Side-chain replacements in a minibinder against NrdR

The target is the transcriptional repressor NrdR from Prochlorococcus.

Target sequence: MQCPTCQNTDSRVLESRSADSGKSVRRRRECLNCSFRFTTYERVESMPVSVLKKDGSRELFDKQKLFTGISRACEKTNFSSEAIINFVDGIESQIVQDTNKDIKSSQIGELILKNLRKENEVAYIRYASVYRKFNGVKDFISTLESLKGSSKNQLASIS

Starting binder: FSGMSDEELDAIENQAMDELFDELGLDEYERENYREIYRYYYRLRRKAARGDEDARELMILARDLLRAMVEIIRFQ

Backbone model:
């Protein structure tokens, strides 16, 4: 293992610990040339997950793309940034564990909907409304009226 | 925005839609569907600019919902 400071390849392991629920080994190392101490992680190499898109194209599963999409869709909800991070980590773990080859983008969307329903009902309603895609302007208008809700009409009536 | 004719606004809005739809890779059917939705949003925006408070409230909701829709399309 190459030392980050002097590039010497000889080091000794000072300590090893199980990490990530046993999925990796954290090692504390000391360079035999310069005594610099550094940390390494060892993991089983896993096959990348391929996402089959709606248009028939393929791309590698990307946790950051998933995070960005969920974060944007859940803006203006009470779904906190920390809760979104934990939610995305859970979705990633389930995809990696249950799928070793390919997954359809529609399957990822359904998984998100299923788990959002448990986590945050407002975020679920917002995401589900947009995920099923609008069928014409009438569908869009109906969704706006639903989001507006009776509470706004009650507030306008009281004021 | 201020001082523009309806024709000038239409041209700007059409250009913005075409650029967005090209970025999203929408097919011709999807473009027609979403073009109708965005034109409704633009009408709300014009009404809101004229002082229609009901249109303003709907315009804000529509803007937020369209932003979310764009992100879901980009993800898929």
């Amino acid at each position: 293992m190459q030392c980050p400071t002097c590039q010497n390849t000889d080091s000794r392991v000072l300590e090893s610990r199980s990490a990530d629920s046993g999925k990796s080994v954290r090692r504390r190392r000391e360079c035999l040339n310069c005594s610099f101490r550094f940390t390494t992680y060892e993991r089983v190499e896993s096959m990348p997950v391929s996402v089959l898109k709606k248009d028939g194209s393929r791309e590698l599963f990307d946790k950051q793309k998933l995070f960005t999409g969920i974060s944007r869709a859940c803006e203006k909800t009470n779904f906190s940034s920390e809760a979104i991070i934990n939610f995305v980590d859970g979705i990633e773990s389930q995809i990696v564990q249950d799928t070793n080859k390919d997954i359809k983008s529609s399957q990822i969307g359904e998984l998100i909907l299923k788990n959002l329903r448990k986590e945050n009902e407002v975020a679920y309603i917002r995401y589900a409304s947009v995920y099923r895609k609008f069928n014409g302007v009438k569908d869009f208008i109906s969704t706006l009226e639903s989001l507006k809700g009776s509470s706004k009409n009650q507030l306008a009536s009281i004021s | 925005f201020s001082g523009m004719s309806d024709e000038e606004l239409d041209a700007i809005e059409n250009q913005a839609m075409d650029e967005l739809f090209d970025e999203l890779g929408l097919d011709e059917y999807e473009r027609e569907n979403y073009r109708e939705i965005y034109r409704y949003y633009y009408r709300l925006r014009r009404k809101a600019a004229r002082g229609d408070e009901d249109a303003r409230e709907l315009m804000i909701l529509a803007r937020d919902l369209l932003r979310a829709m764009v992100e879901i399309i980009r993800f898929q």

Every structure and outcome here comes from computational prediction, not from a binding measurement.

1. What does Phe75Gln do in the binder's third helix? Result: the mutant scores about level with the starting design, which remains the template, the best design so far. Phenylalanine rests against target Lys65 and Leu66, whereas glutamine makes a backbone hydrogen bond with target Lys53. The polar contact may offset the lost packing.

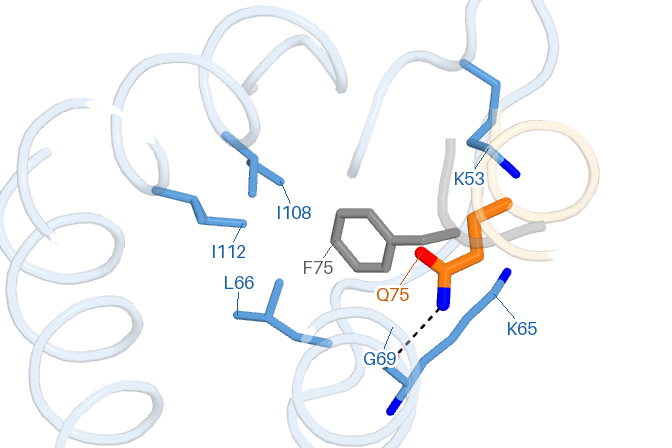
Phe75Gln, with the old side chain gray, the new one orange, and target residues including Lys53, Lys65 and Leu66 blue. Each close-up shows one of several predicted models, with close polar atoms joined by dashes; the text counts only contacts that most of the models share.

2. How does Ala62Gly, in the same helix, fare? Result: predicted binding is essentially unchanged, and alanine stays. Its methyl group sits against target Phe140 and Leu144, which glycine hardly reaches, so this small contact seems to contribute little.

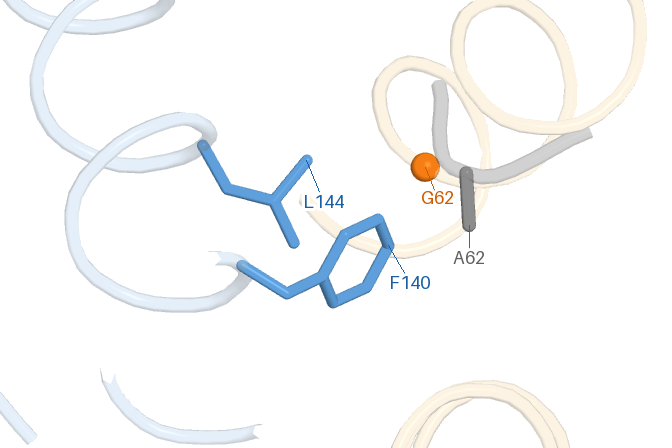
Ala62Gly beside target Phe140 and Leu144.

3. What about Leu65Tyr together with Phe75Tyr? Result: the pair is disfavored by the calculation and dropped. In the template, Leu65 lies among target Phe134, Phe140, Thr143 and Leu147, while Phe75 meets target Lys65 and Leu66. The mutant cannot be placed reliably, so its contacts are unknown, and neither replacement can be blamed alone.

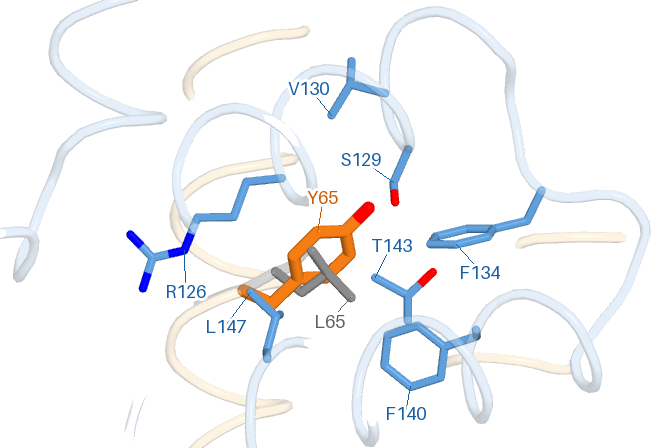
Leu65Tyr with target residues including Phe134, Phe140, Thr143 and Leu147.

4. What follows from Leu58Tyr in the third helix? Result: it is predicted to improve binding, and the mutant becomes the template. Leucine only grazes target Leu144 and Lys148. Tyrosine lies against both and against target Glu145, to which it also hydrogen-bonds, so its longer reach and polar tip probably suit this partly charged patch. Binder Asp64 also switches its salt bridge from target Lys76 to Arg126.

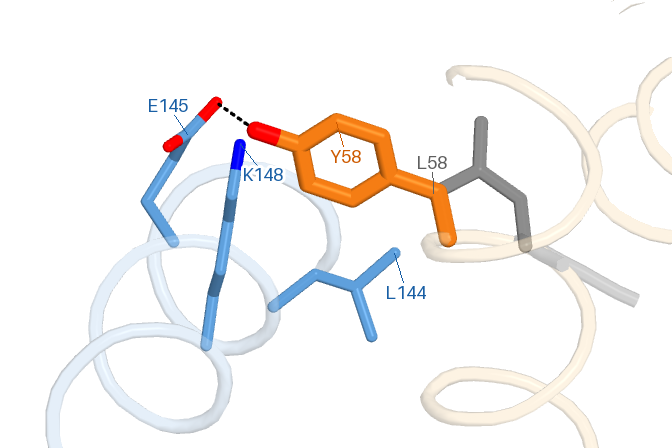
Leu58Tyr beside target Leu144, Glu145 and Lys148.

5. How does Phe75Met compare? Result: the mutant scores above the template and takes its place. In the Tyr58 design, Phe75 only skims target Lys53, Lys65 and Gly69. Methionine settles against Gly69 and makes a backbone hydrogen bond with Lys53, perhaps because a flexible nonpolar chain fits more easily than a rigid ring. Salt bridges also return between binder Glu30 and target Lys54, and between binder Asp64 and target Lys76.

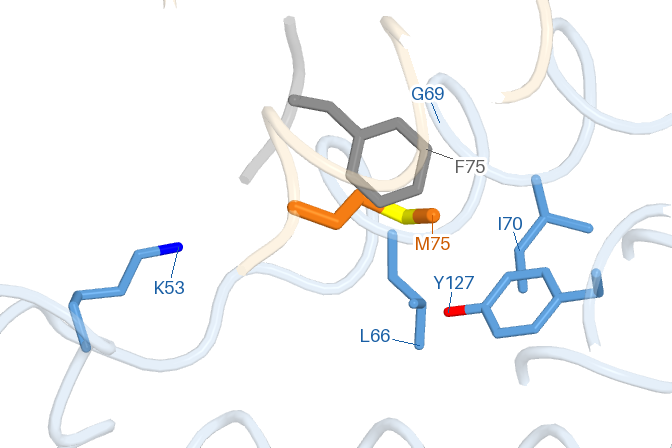
Phe75Met with target Lys53, Leu66, Gly69, Ile70 and Tyr127.

6. What happens with Ile72Asn, one helical turn earlier? Result: this mutant is less likely to bind, by the model, and is set aside. Isoleucine touches target Ala73, Tyr127 and Val130, while asparagine keeps only Val130. A polar amide appears poorly matched to this hydrophobic surface.

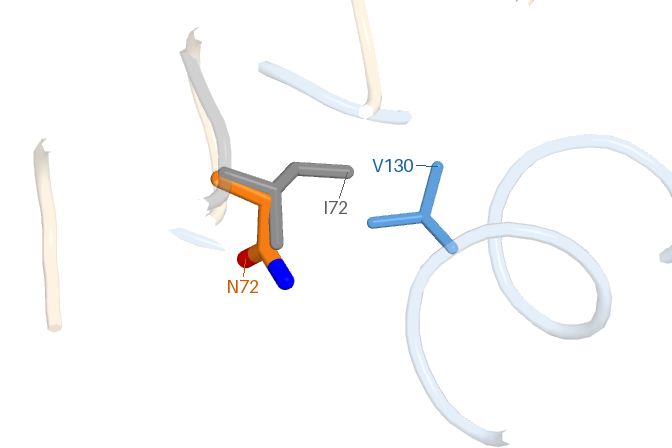
Ile72Asn near target Val130, with the old binder overlaid on the new pose.

7. Does Arg74His, near the end of the third helix, matter? Result: the calculation finds little difference, and the template stands. Arginine merely brushes target Lys53 and Lys65, and histidine makes no consistent contact, so there is probably little to lose.

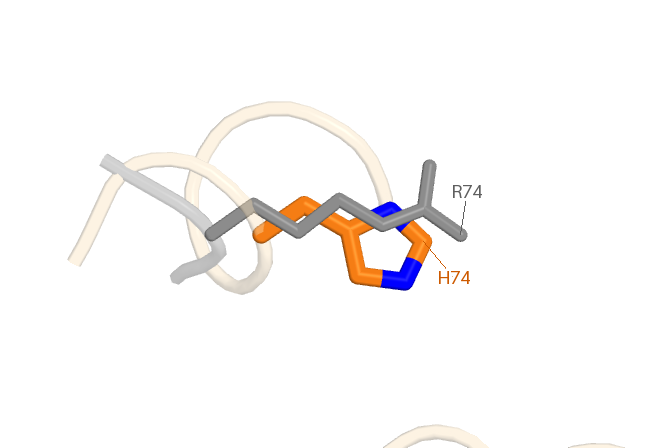
Arg74His, with no target residue near enough to be shown.

8. What is the effect of Leu66Met, midway along that helix? Result: it is roughly a tie by the score, so leucine remains. Both side chains lean on target Phe140, suggesting that either nonpolar chain can supply this contact.

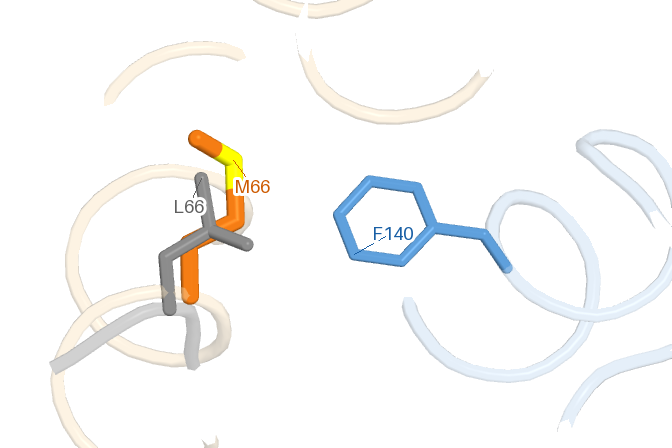
Leu66Met beside target Phe140.

9. How does the nearby Ala68Leu perform? Result: the calculation favors it, and it enters the template. Alanine reaches only target Ala73, while leucine extends to target Arg72, Arg126, Tyr127 and Val130 as well. It likely fills space that the methyl group leaves empty. Arginines can line such a site because their charged tips sit on hydrocarbon stems.

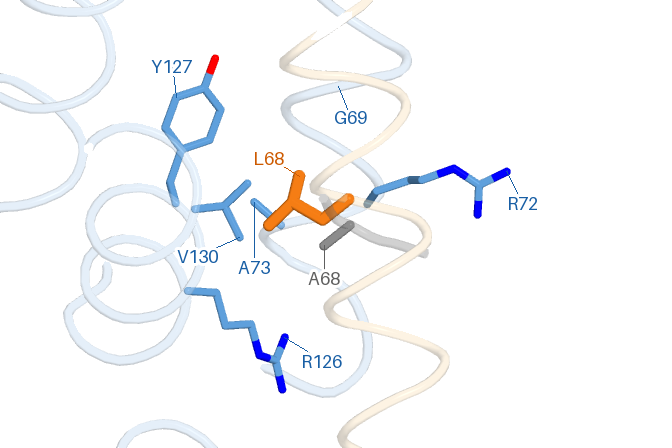
Ala68Leu among target Gly69, Arg72, Ala73, Arg126, Tyr127 and Val130.

10. What does Leu68Gln do at the same site? Result: the mutant scores far below the template, which keeps leucine. Glutamine holds on to target Ala73 and Arg126 but loses Arg72, Tyr127 and Val130. Since the two side chains are similar in size, polarity is the likely problem.

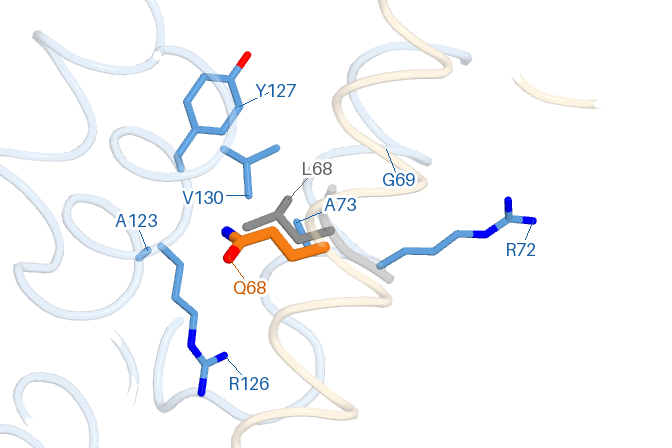
Leu68Gln with target residues including Arg72, Ala73, Arg126, Tyr127 and Val130.

11. And Leu68Tyr? Result: it is inferior by the score and is not kept. Tyrosine meets the same target residues as leucine, so its contacts alone do not explain the decline. The flat ring may fit less well or disturb its neighbors: binder Leu65 loses target Val130, and binder Arg67 no longer rests on target Arg72.

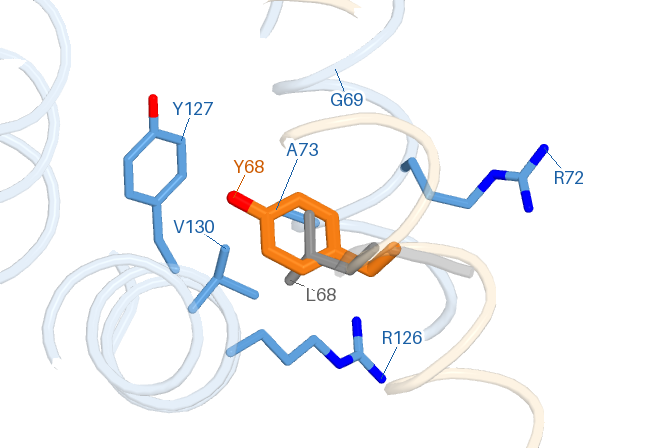
Leu68Tyr with target residues including Arg72, Ala73, Arg126, Tyr127 and Val130.

12. What comes of the adjacent charge reversal, Arg67Asp? Result: it is predicted to impair binding, and arginine stays. Binder Arg67 lies against target Arg72 despite their like charges. Aspartate keeps that contact and turns it into a salt bridge, which looks like a gain, so the contacts leave this outcome unexplained.

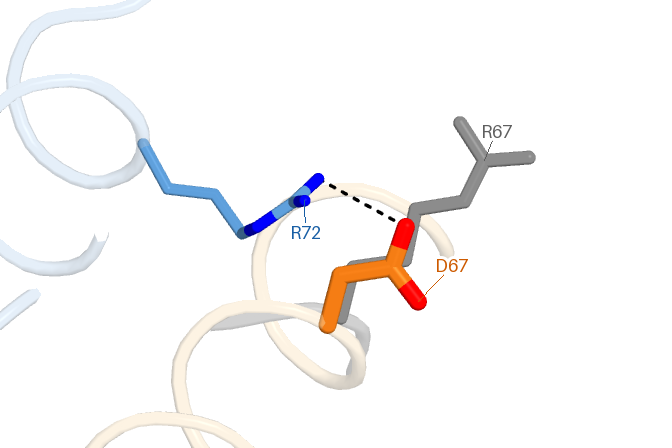
Arg67Asp beside target Arg72.

13. Where does Leu65Trp land? Result: it scores about even with the template, and leucine is retained. Tryptophan still touches target Val130, Phe134 and Phe140. It gives up target Arg126, Thr143 and Leu147 for Leu144 and a hydrogen bond to Ser129, and these gains and losses may cancel.

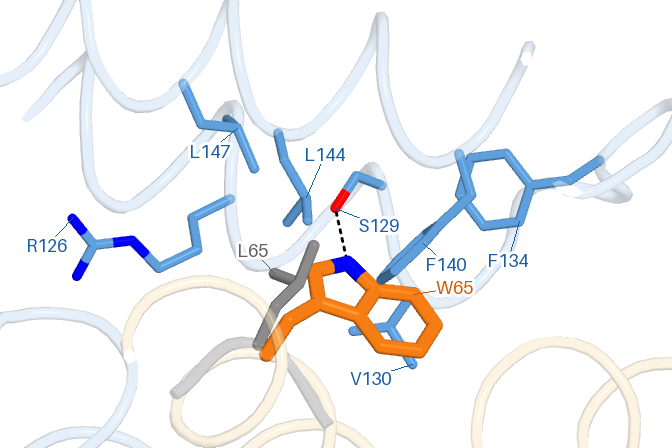
Leu65Trp with target residues including Ser129, Val130, Phe134, Phe140 and Leu144.

14. What do Leu68Ile and Ile72Val do together? Result: the mutant is more likely to bind, by the model, and both replacements join the template. Ile68 keeps target Arg72, Ala73, Arg126 and Tyr127 but loses Val130. Val72 meets target Tyr127, Val130 and Tyr131, just as isoleucine does, and binder Glu71 gains target Gly69. The reshaped nonpolar pair may seat the helix better, though neither replacement can be credited separately.

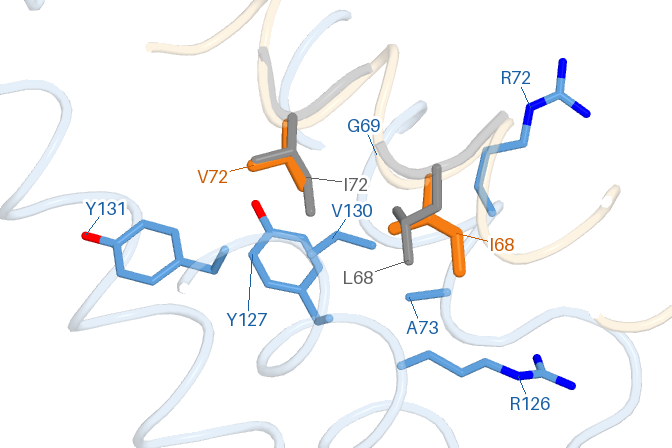
Leu68Ile and Ile72Val with target residues including Arg72, Ala73, Tyr127, Val130 and Tyr131.

15. How does Val72His turn out? Result: it is strongly disfavored by the calculation, and valine stays. Histidine retains target Val130 but loses Tyr127 and Tyr131. Like asparagine, it seems too polar for this site, and its ring may also be an awkward shape.

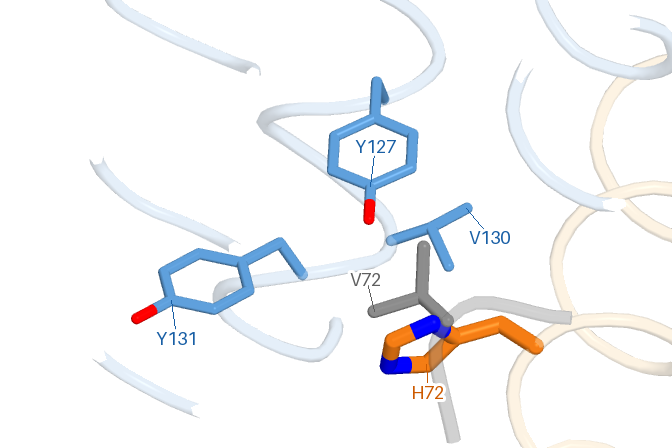
Val72His beside target Tyr127, Val130 and Tyr131.

16. What about Tyr34Trp, in the second helix, combined with Ala62Leu? Result: the mutant is far inferior by the score and is discarded. In the template, Tyr34 only just reaches target Lys133, and Ala62 sits against target Phe140 and Leu144. Leucine might crowd that spot, but the model gives no trustworthy arrangement for the mutant, and either replacement could be responsible.

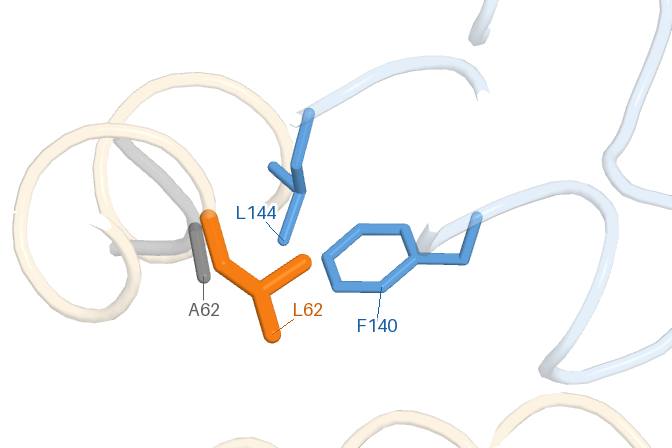
Ala62Leu near target Phe140 and Leu144, with the mutant overlaid on the template's pose.

17. What does Glu71Asp do in the third helix? Result: it is predicted to impair binding greatly, so glutamate remains. Glutamate lies along target Thr68 and Gly69. The shorter aspartate keeps Gly69, loses Thr68 and forms a salt bridge with target Arg72. Lost reach may matter, but the contacts do not readily explain so large a drop.

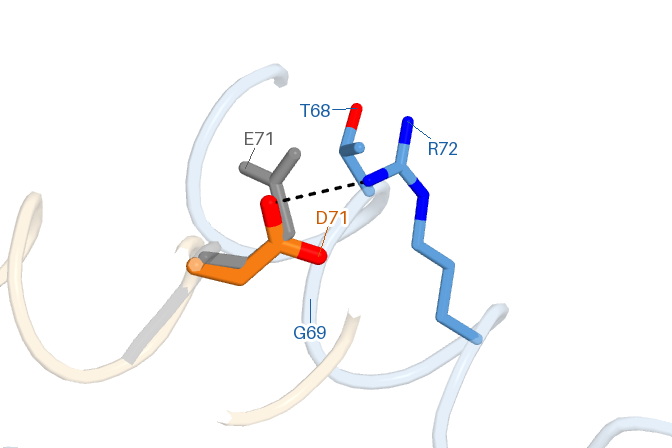
Glu71Asp beside target Thr68, Gly69 and Arg72.

The best design overall is mutant 14. It differs from the start by Leu58Tyr, Ala68Ile, Ile72Val and Phe75Met, scores far above it, and has a confidently predicted interface.

Final binder: FSGMSDEELDAIENQAMDELFDELGLDEYERENYREIYRYYYRLRRKAARGDEDAREYMILARDLLRIMVEVIRMQ

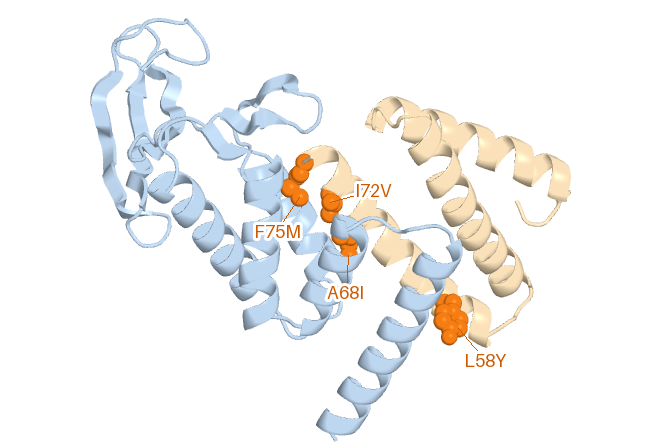
The final complex, with the target pale blue, the binder pale orange, and side chains that differ from the start as orange spheres.

The predictions favor a binder whose third helix presents a mostly nonpolar face to NrdR. At its center, position 68 does best with leucine or isoleucine and position 72 with isoleucine or valine, around target Tyr127 and Val130. On either side, the model prefers tyrosine at 58, reaching target Leu144, Glu145 and Lys148, and methionine at 75, which ends up against target Lys65, Leu66, Ile112 and Tyr127. A small residue at 62 and hydrophobic ones at 65 and 66 cover target Phe140. The binder's second helix adds packing through Ile37 and Tyr40 and polar contacts through Glu30 and Asn33, though these positions are untested.

The calculations argue against polar or ring-bearing side chains at binder positions 68 and 72, and against the pairs Leu65Tyr with Phe75Tyr and Tyr34Trp with Ala62Leu. They also favor keeping binder Arg67 and Glu71 over aspartate at either position, even though aspartate offers a salt bridge to target Arg72.